A nanobody against the RCK domain of BPP1579

The surface covered by this binder lay across several beta strands and an adjoining loop, with hydrophobic side chains set among charged ones. It belonged to the RCK C-terminal domain of BPP1579, an uncharacterized transporter from Bordetella parapertussis. All structures and binding outcomes here were predicted by computer, not measured.

Target sequence: PNVDDAGLTAFHPFDLRAYRVENPESIGKTVQQFRTRFPQYQVVNVERGDQLLGPSAETVLQQGDVVALGGRLEEMTANMGMLGPE

Starting nanobody sequence: QVQLQESGGGLVQPGGSLRLSCAASGFTFSGYRMYWVRQAPEKGLEWVSTIKGDGRTKYYKDSVKGRFTVSRDNAKNTLYLQMNSLKPEDAAQYYCATIIRDDGGIYAYRGQGTQVTVSS

Computed backbone of the complex, before any changes:
């Protein structure tokens, strides 16, 4: 295992994952409310069917939306369920 | 296997320009939306731009509108980002990405990135 991948020219590893919104605690919340609650993640996009809603703070999450999230690899390795399944 | 490879980064002075490229393989490129995202130390991962598969519908983060232009050449399986009027806050590792849905779920893919540095 190499522990030097975070050297002067390297960034911390990140991951990008997509989740379907199914958790009742997230349905009806805005992207800004999600960001406030989970500041370790970056909302990259919200999709609703074929519609690209983007990562606008005012977007209200609905059941079935697909949210693309970014974050540090260690933050993304847990299946959280905070929005729903992958 | 889905592969994305970014190139074209470099060092440029404020106000300068760079053109990034992203070579794609392992999926039907023209059938999928493509994204540019960037990662800088202070901000973490940040969405920059999206382009739909046919190359006509494009979206930009507000702070880059009018300065950046996303495009794609579906015959060459290549995504581009033309960056003009670069500012120090644009300095970051830039990644191209896509999201692919199949029987197993929804999967995001990105490349290894290309570094853009803006300094005098």
């Amino acid at each position: 295992p190499n522990v030097d991948d975070a050297g002067l020219t390297a960034f911390h590893p990140f991951d990008l994952r997509a989740y379907r919104v199914e958790n009742p605690e997230s349905i009806g919340k805005t992207v800004q409310q999600f960001r406030t609650r989970f500041p370790q993640y970056q909302v990259v996009n919200v999709e609703r069917g074929d519609q690209l809603l983007g990562p606008s703070a005012e977007t209200v999450l609905q059941q079935g939306d697909v949210v693309a999230l970014g974050g540090r690899l260690e933050e993304m390795t847990a299946n959280m369920g905070m929005l729903g399944p992958e | 296997q889905v592969q994305l490879q970014e190139s074209g980064g470099g060092l440029v002075q404020p106000g300068g320009s760079l053109r990034l490229s992203c070579a794609a393989s392992g999926f039907t490129f023209s059938g999928y939306r493509m994204y540019w995202v960037r990662q800088a130390p202070e901000k973490g991962l940040e969405w920059v731009s999206t382009i739909k598969g046919d190359g006509r519908t494009k979206y930009y983060k507000d702070s880059v509108k009018g300065r950046f232009t996303v495009s794609r050449d579906n015959a060459k399986n290549t995504l581009y980002l033309q960056m003009n009027s670069l500012k120090p806050e644009d300095a970051a590792q830039y990644y191209c990405a896509t999201i692919i849905r199949d029987d197993g779920g929804i999967y995001a893919y990105r490349g290894q990135g290309t570094q853009v540095t803006v300094s005098s």

Numbering ran sequentially along each chain, without an antibody scheme. At the start, the binder's CDR1 and CDR2 loops met the target around Asn45, Glu47, Asp50 and Leu52. CDR3 reached target Glu47, Val66 and the strand from Leu16 to Arg20, while framework residues gathered around target Phe14. Each new design was made from the best so far, called the reference, and compared with it.

The first design carried R101K in CDR3, where binder Arg101 had formed a salt bridge with target Glu47. The change was predicted to help binding, and this design became the reference. Lys101 held no lasting contact, although binder Leu45 gained a backbone hydrogen bond to target Gln42 and binder Ile106 reached target Glu86. Contacts at the substituted position did not explain the gain.

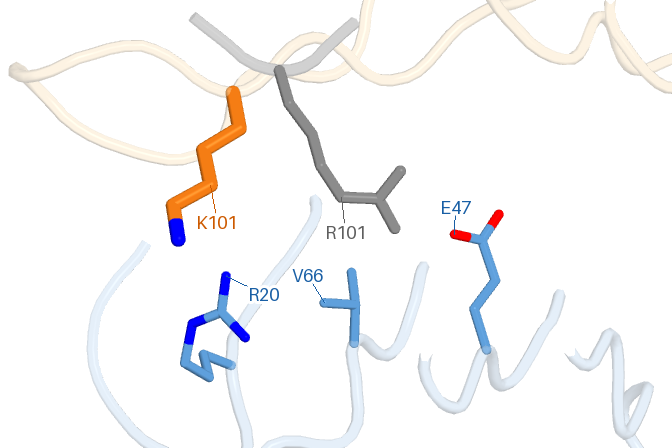
R101K beside target Arg20, Glu47 and Val66, with the old side chain gray, the new one orange and target residues blue. Here and below, any dashes link polar atoms that lie close in one sampled model; the discussion ignores those that don't recur across predictions.

I106Y replaced a CDR3 isoleucine that rested against target Ala18, Arg20, Val66 and Glu86. Swapped into the reference, it impaired predicted binding and was dropped. The binder could no longer be placed reliably on the target. A site that accommodated a compact, branched hydrocarbon may have had too little room for an aromatic ring.

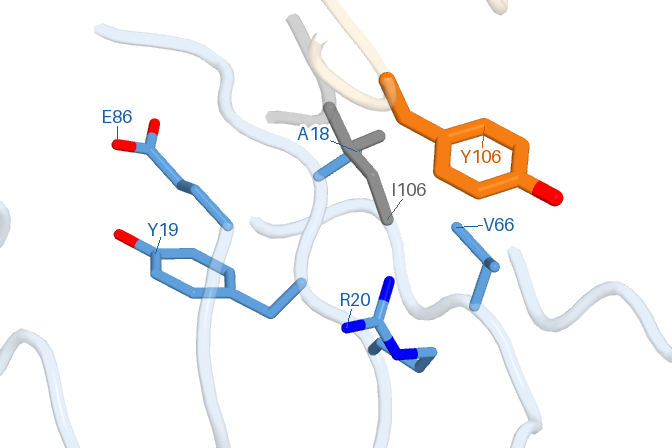
I106Y with target Ala18, Arg20, Val66 and Glu86.

A108I enlarged a CDR3 alanine lying against target Leu16 and Arg17. Binding was expected to be on par with that of the reference, so alanine stayed. Ile108 touched the same target residues. Elsewhere, gains such as packing on target Ala10 came with losses, including hydrogen bonds to target Asp50 and Gln42. The extra bulk appeared tolerable but brought no net benefit.

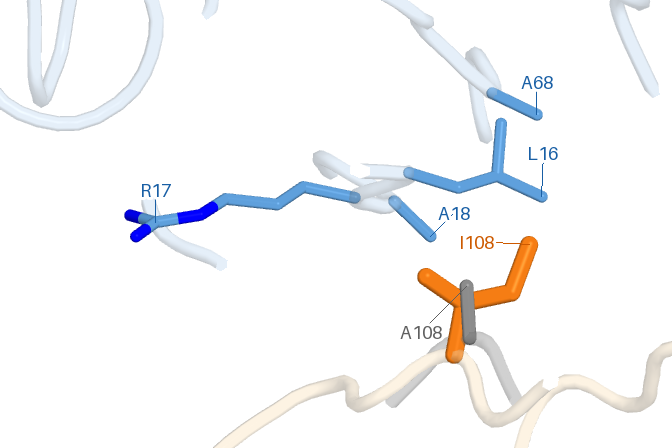
A108I with target Leu16, Arg17, Ala18 and Ala68.

R33Y+A108Y altered CDR1 and CDR3 together. In the reference, binder Arg33 formed a salt bridge with target Glu47 and hydrogen bonds to the backbone of target Gly49 and Asp50, while binder Ala108 touched target Leu16 and Arg17. With both tyrosines in place, the modelled binder fell far short of the reference and was set aside. Its position on the target was uncertain. Lost charge pairing and crowding were both plausible, but this design could not separate them.

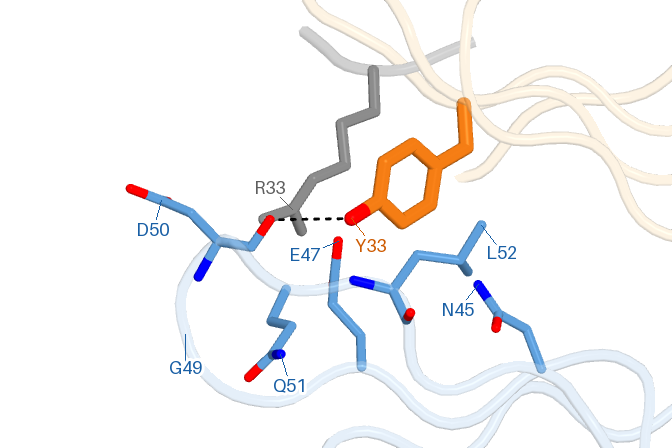
The R33Y substitution of the pair, with target Asn45, Glu47, Asp50 and Leu52.

K52Y changed a CDR2 lysine that hydrogen-bonded to the backbone of target Asp50. It was predicted to weaken binding, and lysine was retained. Tyr52 kept that bond, while contacts shifted elsewhere and binder Leu45 lost its hydrogen bond to target Gln42. Removing a positive charge beside an acidic loop may have been the cost.

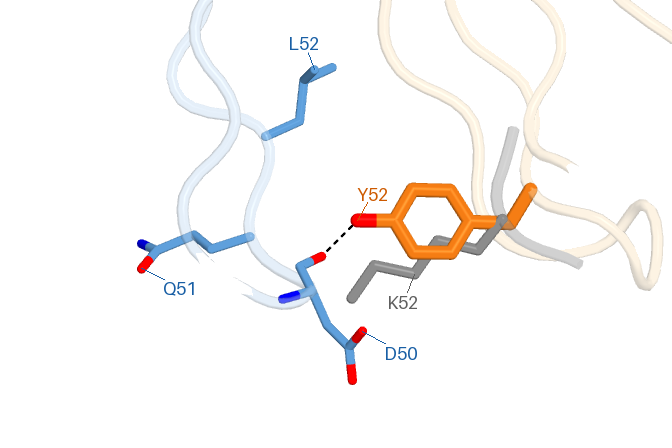
K52Y with target Asp50, Gln51 and Leu52.

R33Y was then made alone, replacing the binder arginine that engaged target Glu47 and the loop backbone. This design was predicted to bind less avidly than the reference and was not kept. Tyr33 still hydrogen-bonded to the backbone of target Asp50 and leaned on Leu52, which apparently did not make up for the salt bridge. The setback was smaller than with R33Y+A108Y, suggesting that A108Y had added harm in that pair.

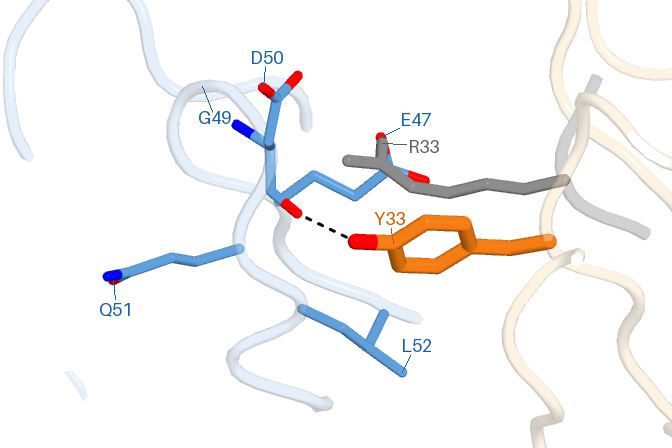
R33Y with target Glu47 and the loop from Gly49 to Leu52.

I99H+I106Q made two CDR3 positions polar. Binder Ile99 had grazed target Ala18, Glu47 and Ala68, and binder Ile106 had covered target Ala18, Arg20, Val66 and Glu86. The pair badly hurt computed binding and was discarded. No dependable arrangement of the complex emerged. Polar groups are costly to bury without hydrogen-bond partners, a likely problem over this partly hydrophobic patch, though neither substitution could be singled out.

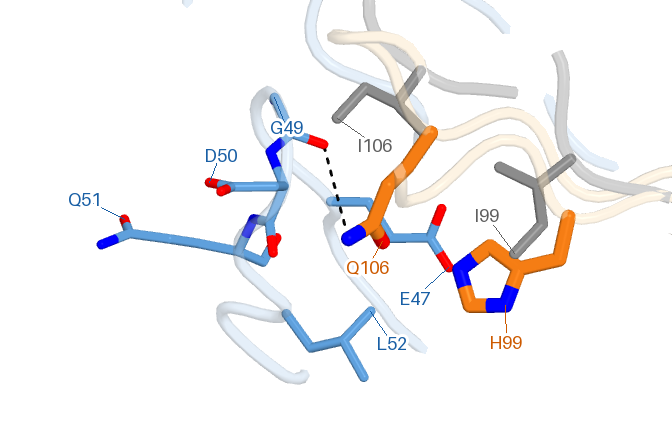
I99H+I106Q, with the old binder laid onto the new pose, near target Glu47, Asp50 and Leu52.

T50L+I106Y combined a change at CDR2 Thr50, which touched target Leu52, with the earlier substitution of binder Ile106 over target Ala18 and Val66. Introduced into the reference, the pair impaired modelled binding and was not adopted. The pose was too uncertain for contacts to be read. Since I106Y alone had also weakened predicted binding, leucine evidently offered no rescue, but its own effect remained unknown.

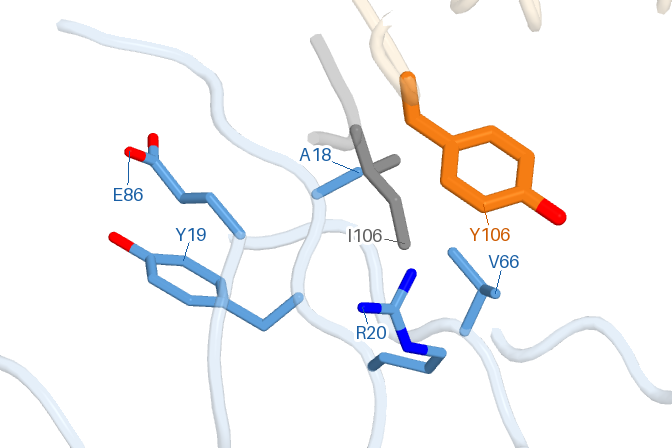
The I106Y substitution of the pair, with target Ala18, Arg20, Val66 and Glu86.

G105W placed tryptophan at a CDR3 glycine that only brushed target Glu86. Expected binding was weaker than for the reference, so glycine stayed. Again no trustworthy pose was found. Glycine permits backbone angles that other residues resist, so either a distorted loop or the bulk of the ring could have been responsible.

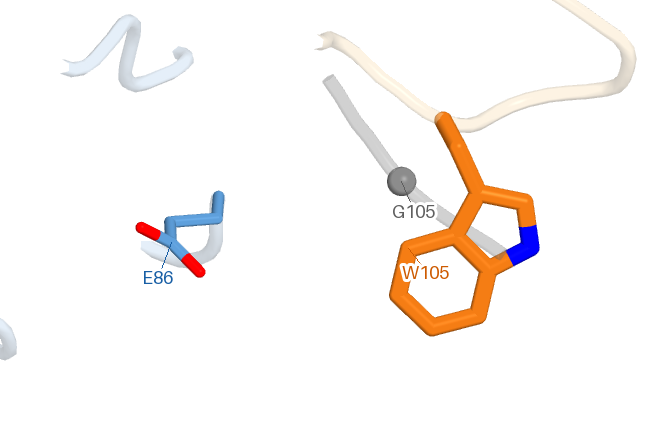
G105W with target Glu86.

K101Y returned to the CDR3 lysine that had no persistent partner on the target. With tyrosine in place, the binder outperformed the reference in the prediction and replaced it. Tyr101 hydrogen-bonded to target Glu47 and lay against Val66. Tyrosine probably suited this boundary by offering a hydroxyl to the acid and a ring to the hydrophobic neighbor.

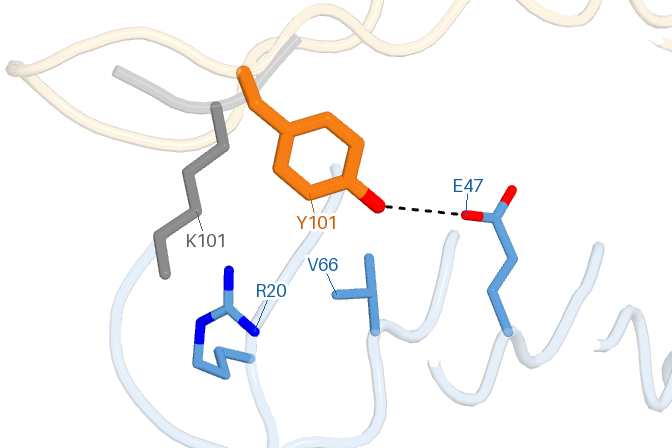
K101Y with target Arg20, Glu47 and Val66.

R33W replaced the CDR1 arginine, which by now formed salt bridges with target Glu47 and Asp50, bonded to the loop backbone and touched target Leu52. The substitution was predicted to weaken binding, and the reference stood. Trp33 lay against target Glu47 and Leu52, but the binder shifted and its Tyr35 lost a hydrogen bond to target Glu47. In this setting, the ring's packing apparently did not repay the lost polar contacts.

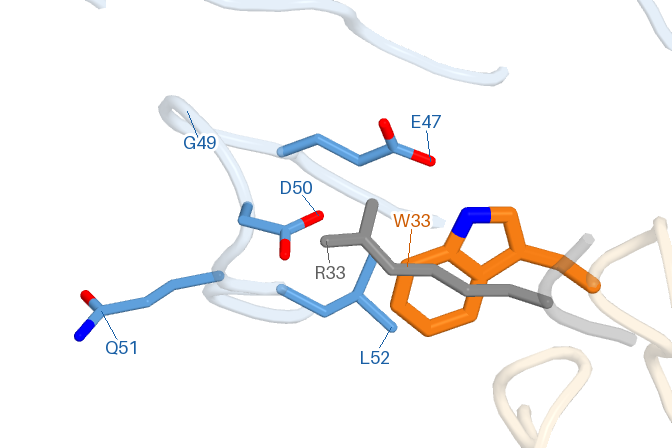
R33W with target Glu47 and the loop from Gly49 to Leu52.

R33W+G53E replaced the same arginine, with its bonds to the acidic loop, along with CDR2 Gly53, which had no regular target contact. This design was predicted to bind far more avidly than the reference, and both substitutions were carried forward. Trp33 spread across target Glu47, Asp50, Gln51 and Leu52, and binder Tyr35 and Trp47 also closed onto target Leu52. Comparison with R33W alone showed that Glu53 made the difference, although it had no steady contact itself. It may have influenced the shape of CDR2 or the seating of the tryptophan, but G53E was never tried alone.

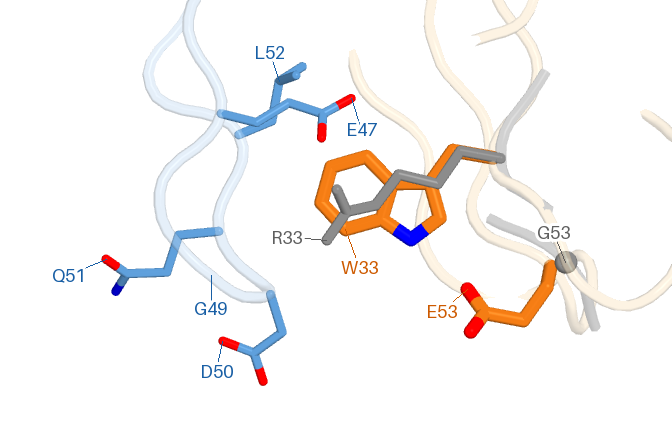
R33W+G53E with target Glu47 and the loop from Gly49 to Leu52.

Y101F removed the hydroxyl from binder Tyr101, which bonded to target Glu47 while the residue also touched target Val66. The change hurt predicted binding and was dropped. Phe101 kept the Val66 contact only, and binder Tyr35 lost its packing against target Asn45 and Leu52. This suggested that a ring beside the acid needed a polar group to be useful.

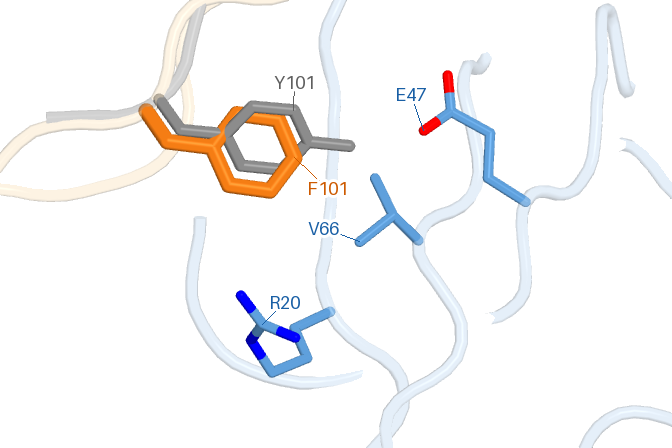
Y101F with target Arg20, Glu47 and Val66.

I99N put an amide at binder Ile99, which in this reference sat against target Ala18 and Val66. Swapped in, it severely impaired computed binding, so isoleucine remained. The complex had no reliable pose. Because asparagine is not much smaller, lost hydrophobic character was the likeliest cause, consistent with the earlier pair containing I99H.

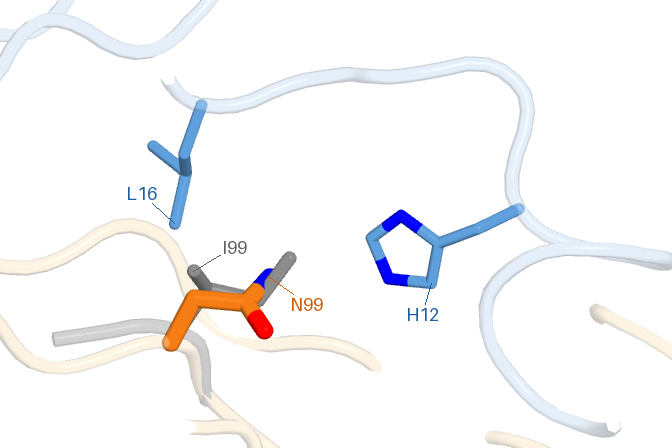
I99N, with the old binder laid onto the new pose, near target His12 and Leu16.

W33M+Y35T exchanged two CDR1 aromatics. Binder Trp33 had covered target Glu47 and Asp50 through Leu52, while binder Tyr35 had touched target Asn45 and Leu52 and hydrogen-bonded to Glu47. Binding was expected to be weaker than for the reference, which was retained. Met33 reached only target Glu47 and Leu52, and Thr35 scarcely met target Asn45. Some framework packing also disappeared. The smaller side chains probably left the surface underfilled, though their separate shares were unknown.

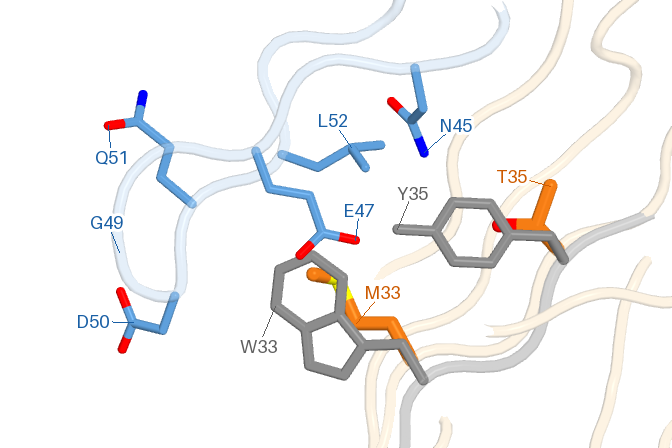
W33M+Y35T with target Asn45, Glu47, Asp50, Gln51 and Leu52.

Y107P changed a CDR3 tyrosine that made no sustained contact with the target. With proline in place, the binder roughly matched the reference in predicted binding, and the substitution was not kept. Pro107 likewise found no steady partner. Binder Gln93 and Arg110 gained hydrogen bonds to target His12, while some packing on target Phe14 and Val66 was lost, so the changes may have cancelled.

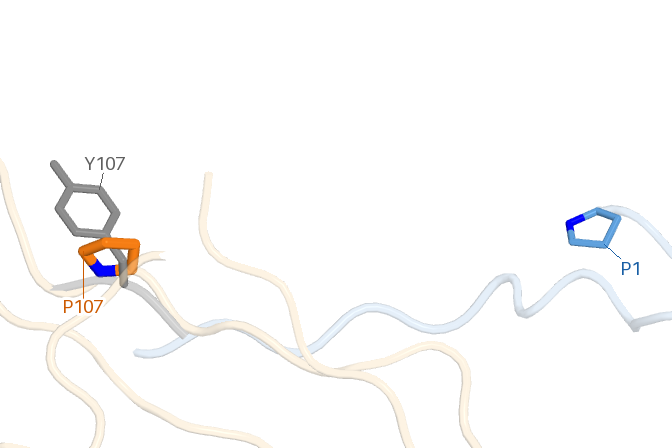
Y107P with target Pro1.

Y101K put lysine back in place of binder Tyr101, the partner of target Glu47 and Val66. It was predicted to strengthen binding, and this design became the reference. Lys101 now formed a salt bridge with target Glu47 and also lay against Val66, although binder Tyr35 lost its packing on target Asn45. Earlier, lysine had made neither contact and had ranked below tyrosine. One possible explanation was that binder Arg33 had then occupied target Glu47, and its replacement left the acid free for another positive partner.

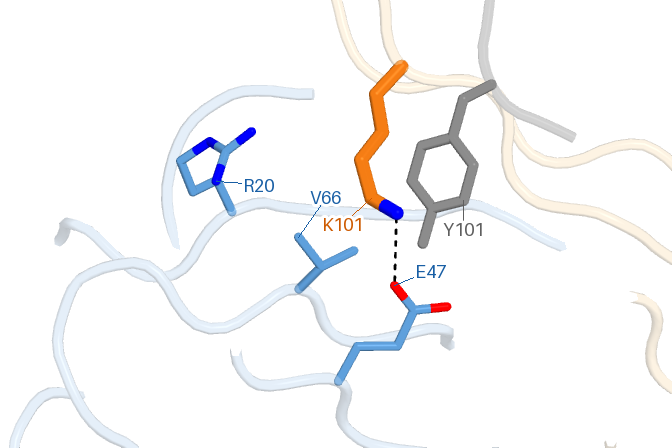
Y101K with target Arg20, Glu47 and Val66.

That design was the best overall. It differed from the start by R33W+G53E+R101K, had a confidently modelled interface and was predicted to bind far better.

Final nanobody sequence: QVQLQESGGGLVQPGGSLRLSCAASGFTFSGYWMYWVRQAPEKGLEWVSTIKEDGRTKYYKDSVKGRFTVSRDNAKNTLYLQMNSLKPEDAAQYYCATIIKDDGGIYAYRGQGTQVTVSS

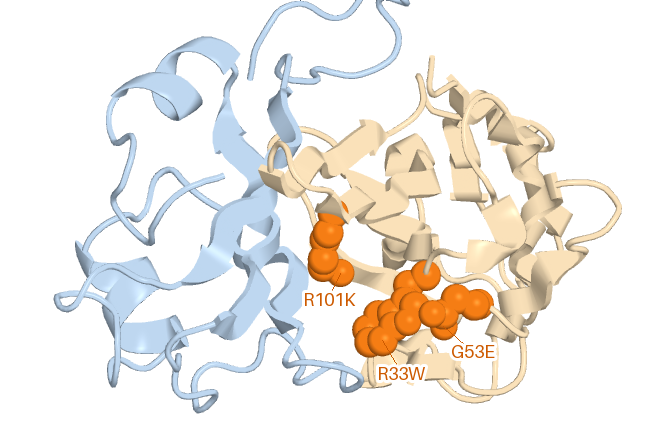
The final complex, with the target pale blue, the binder pale orange and side chains that differ from the start as orange spheres.

Taken together, the predictions favored aromatic cover over the target's loop around Leu52, with positive charges beside its acids. Binder Trp33 and Tyr35 supplied that cover, joined by Trp47, Thr50 and Tyr59, but Trp33 was favored only alongside Glu53. Binder Lys52 paired with target Asp50. Binder position 101 did best when it reached both target Glu47 and Val66, using tyrosine while Arg33 was present and lysine after R33W+G53E.

Over target Ala18 and Val66, the predictions favored compact hydrophobic side chains, namely binder Ile99 and Ile106, while binder position 108 accepted alanine or isoleucine. The binder's framework residues Gln39, Leu45, Tyr95 and Arg110 surrounded target Phe14, but were never varied. In the binder, the predictions argued against polar replacements for Ile99, large rings at 105, 106 and probably 108, tyrosine at 33 or 52, phenylalanine at 101, and shrinking Trp33 and Tyr35 together.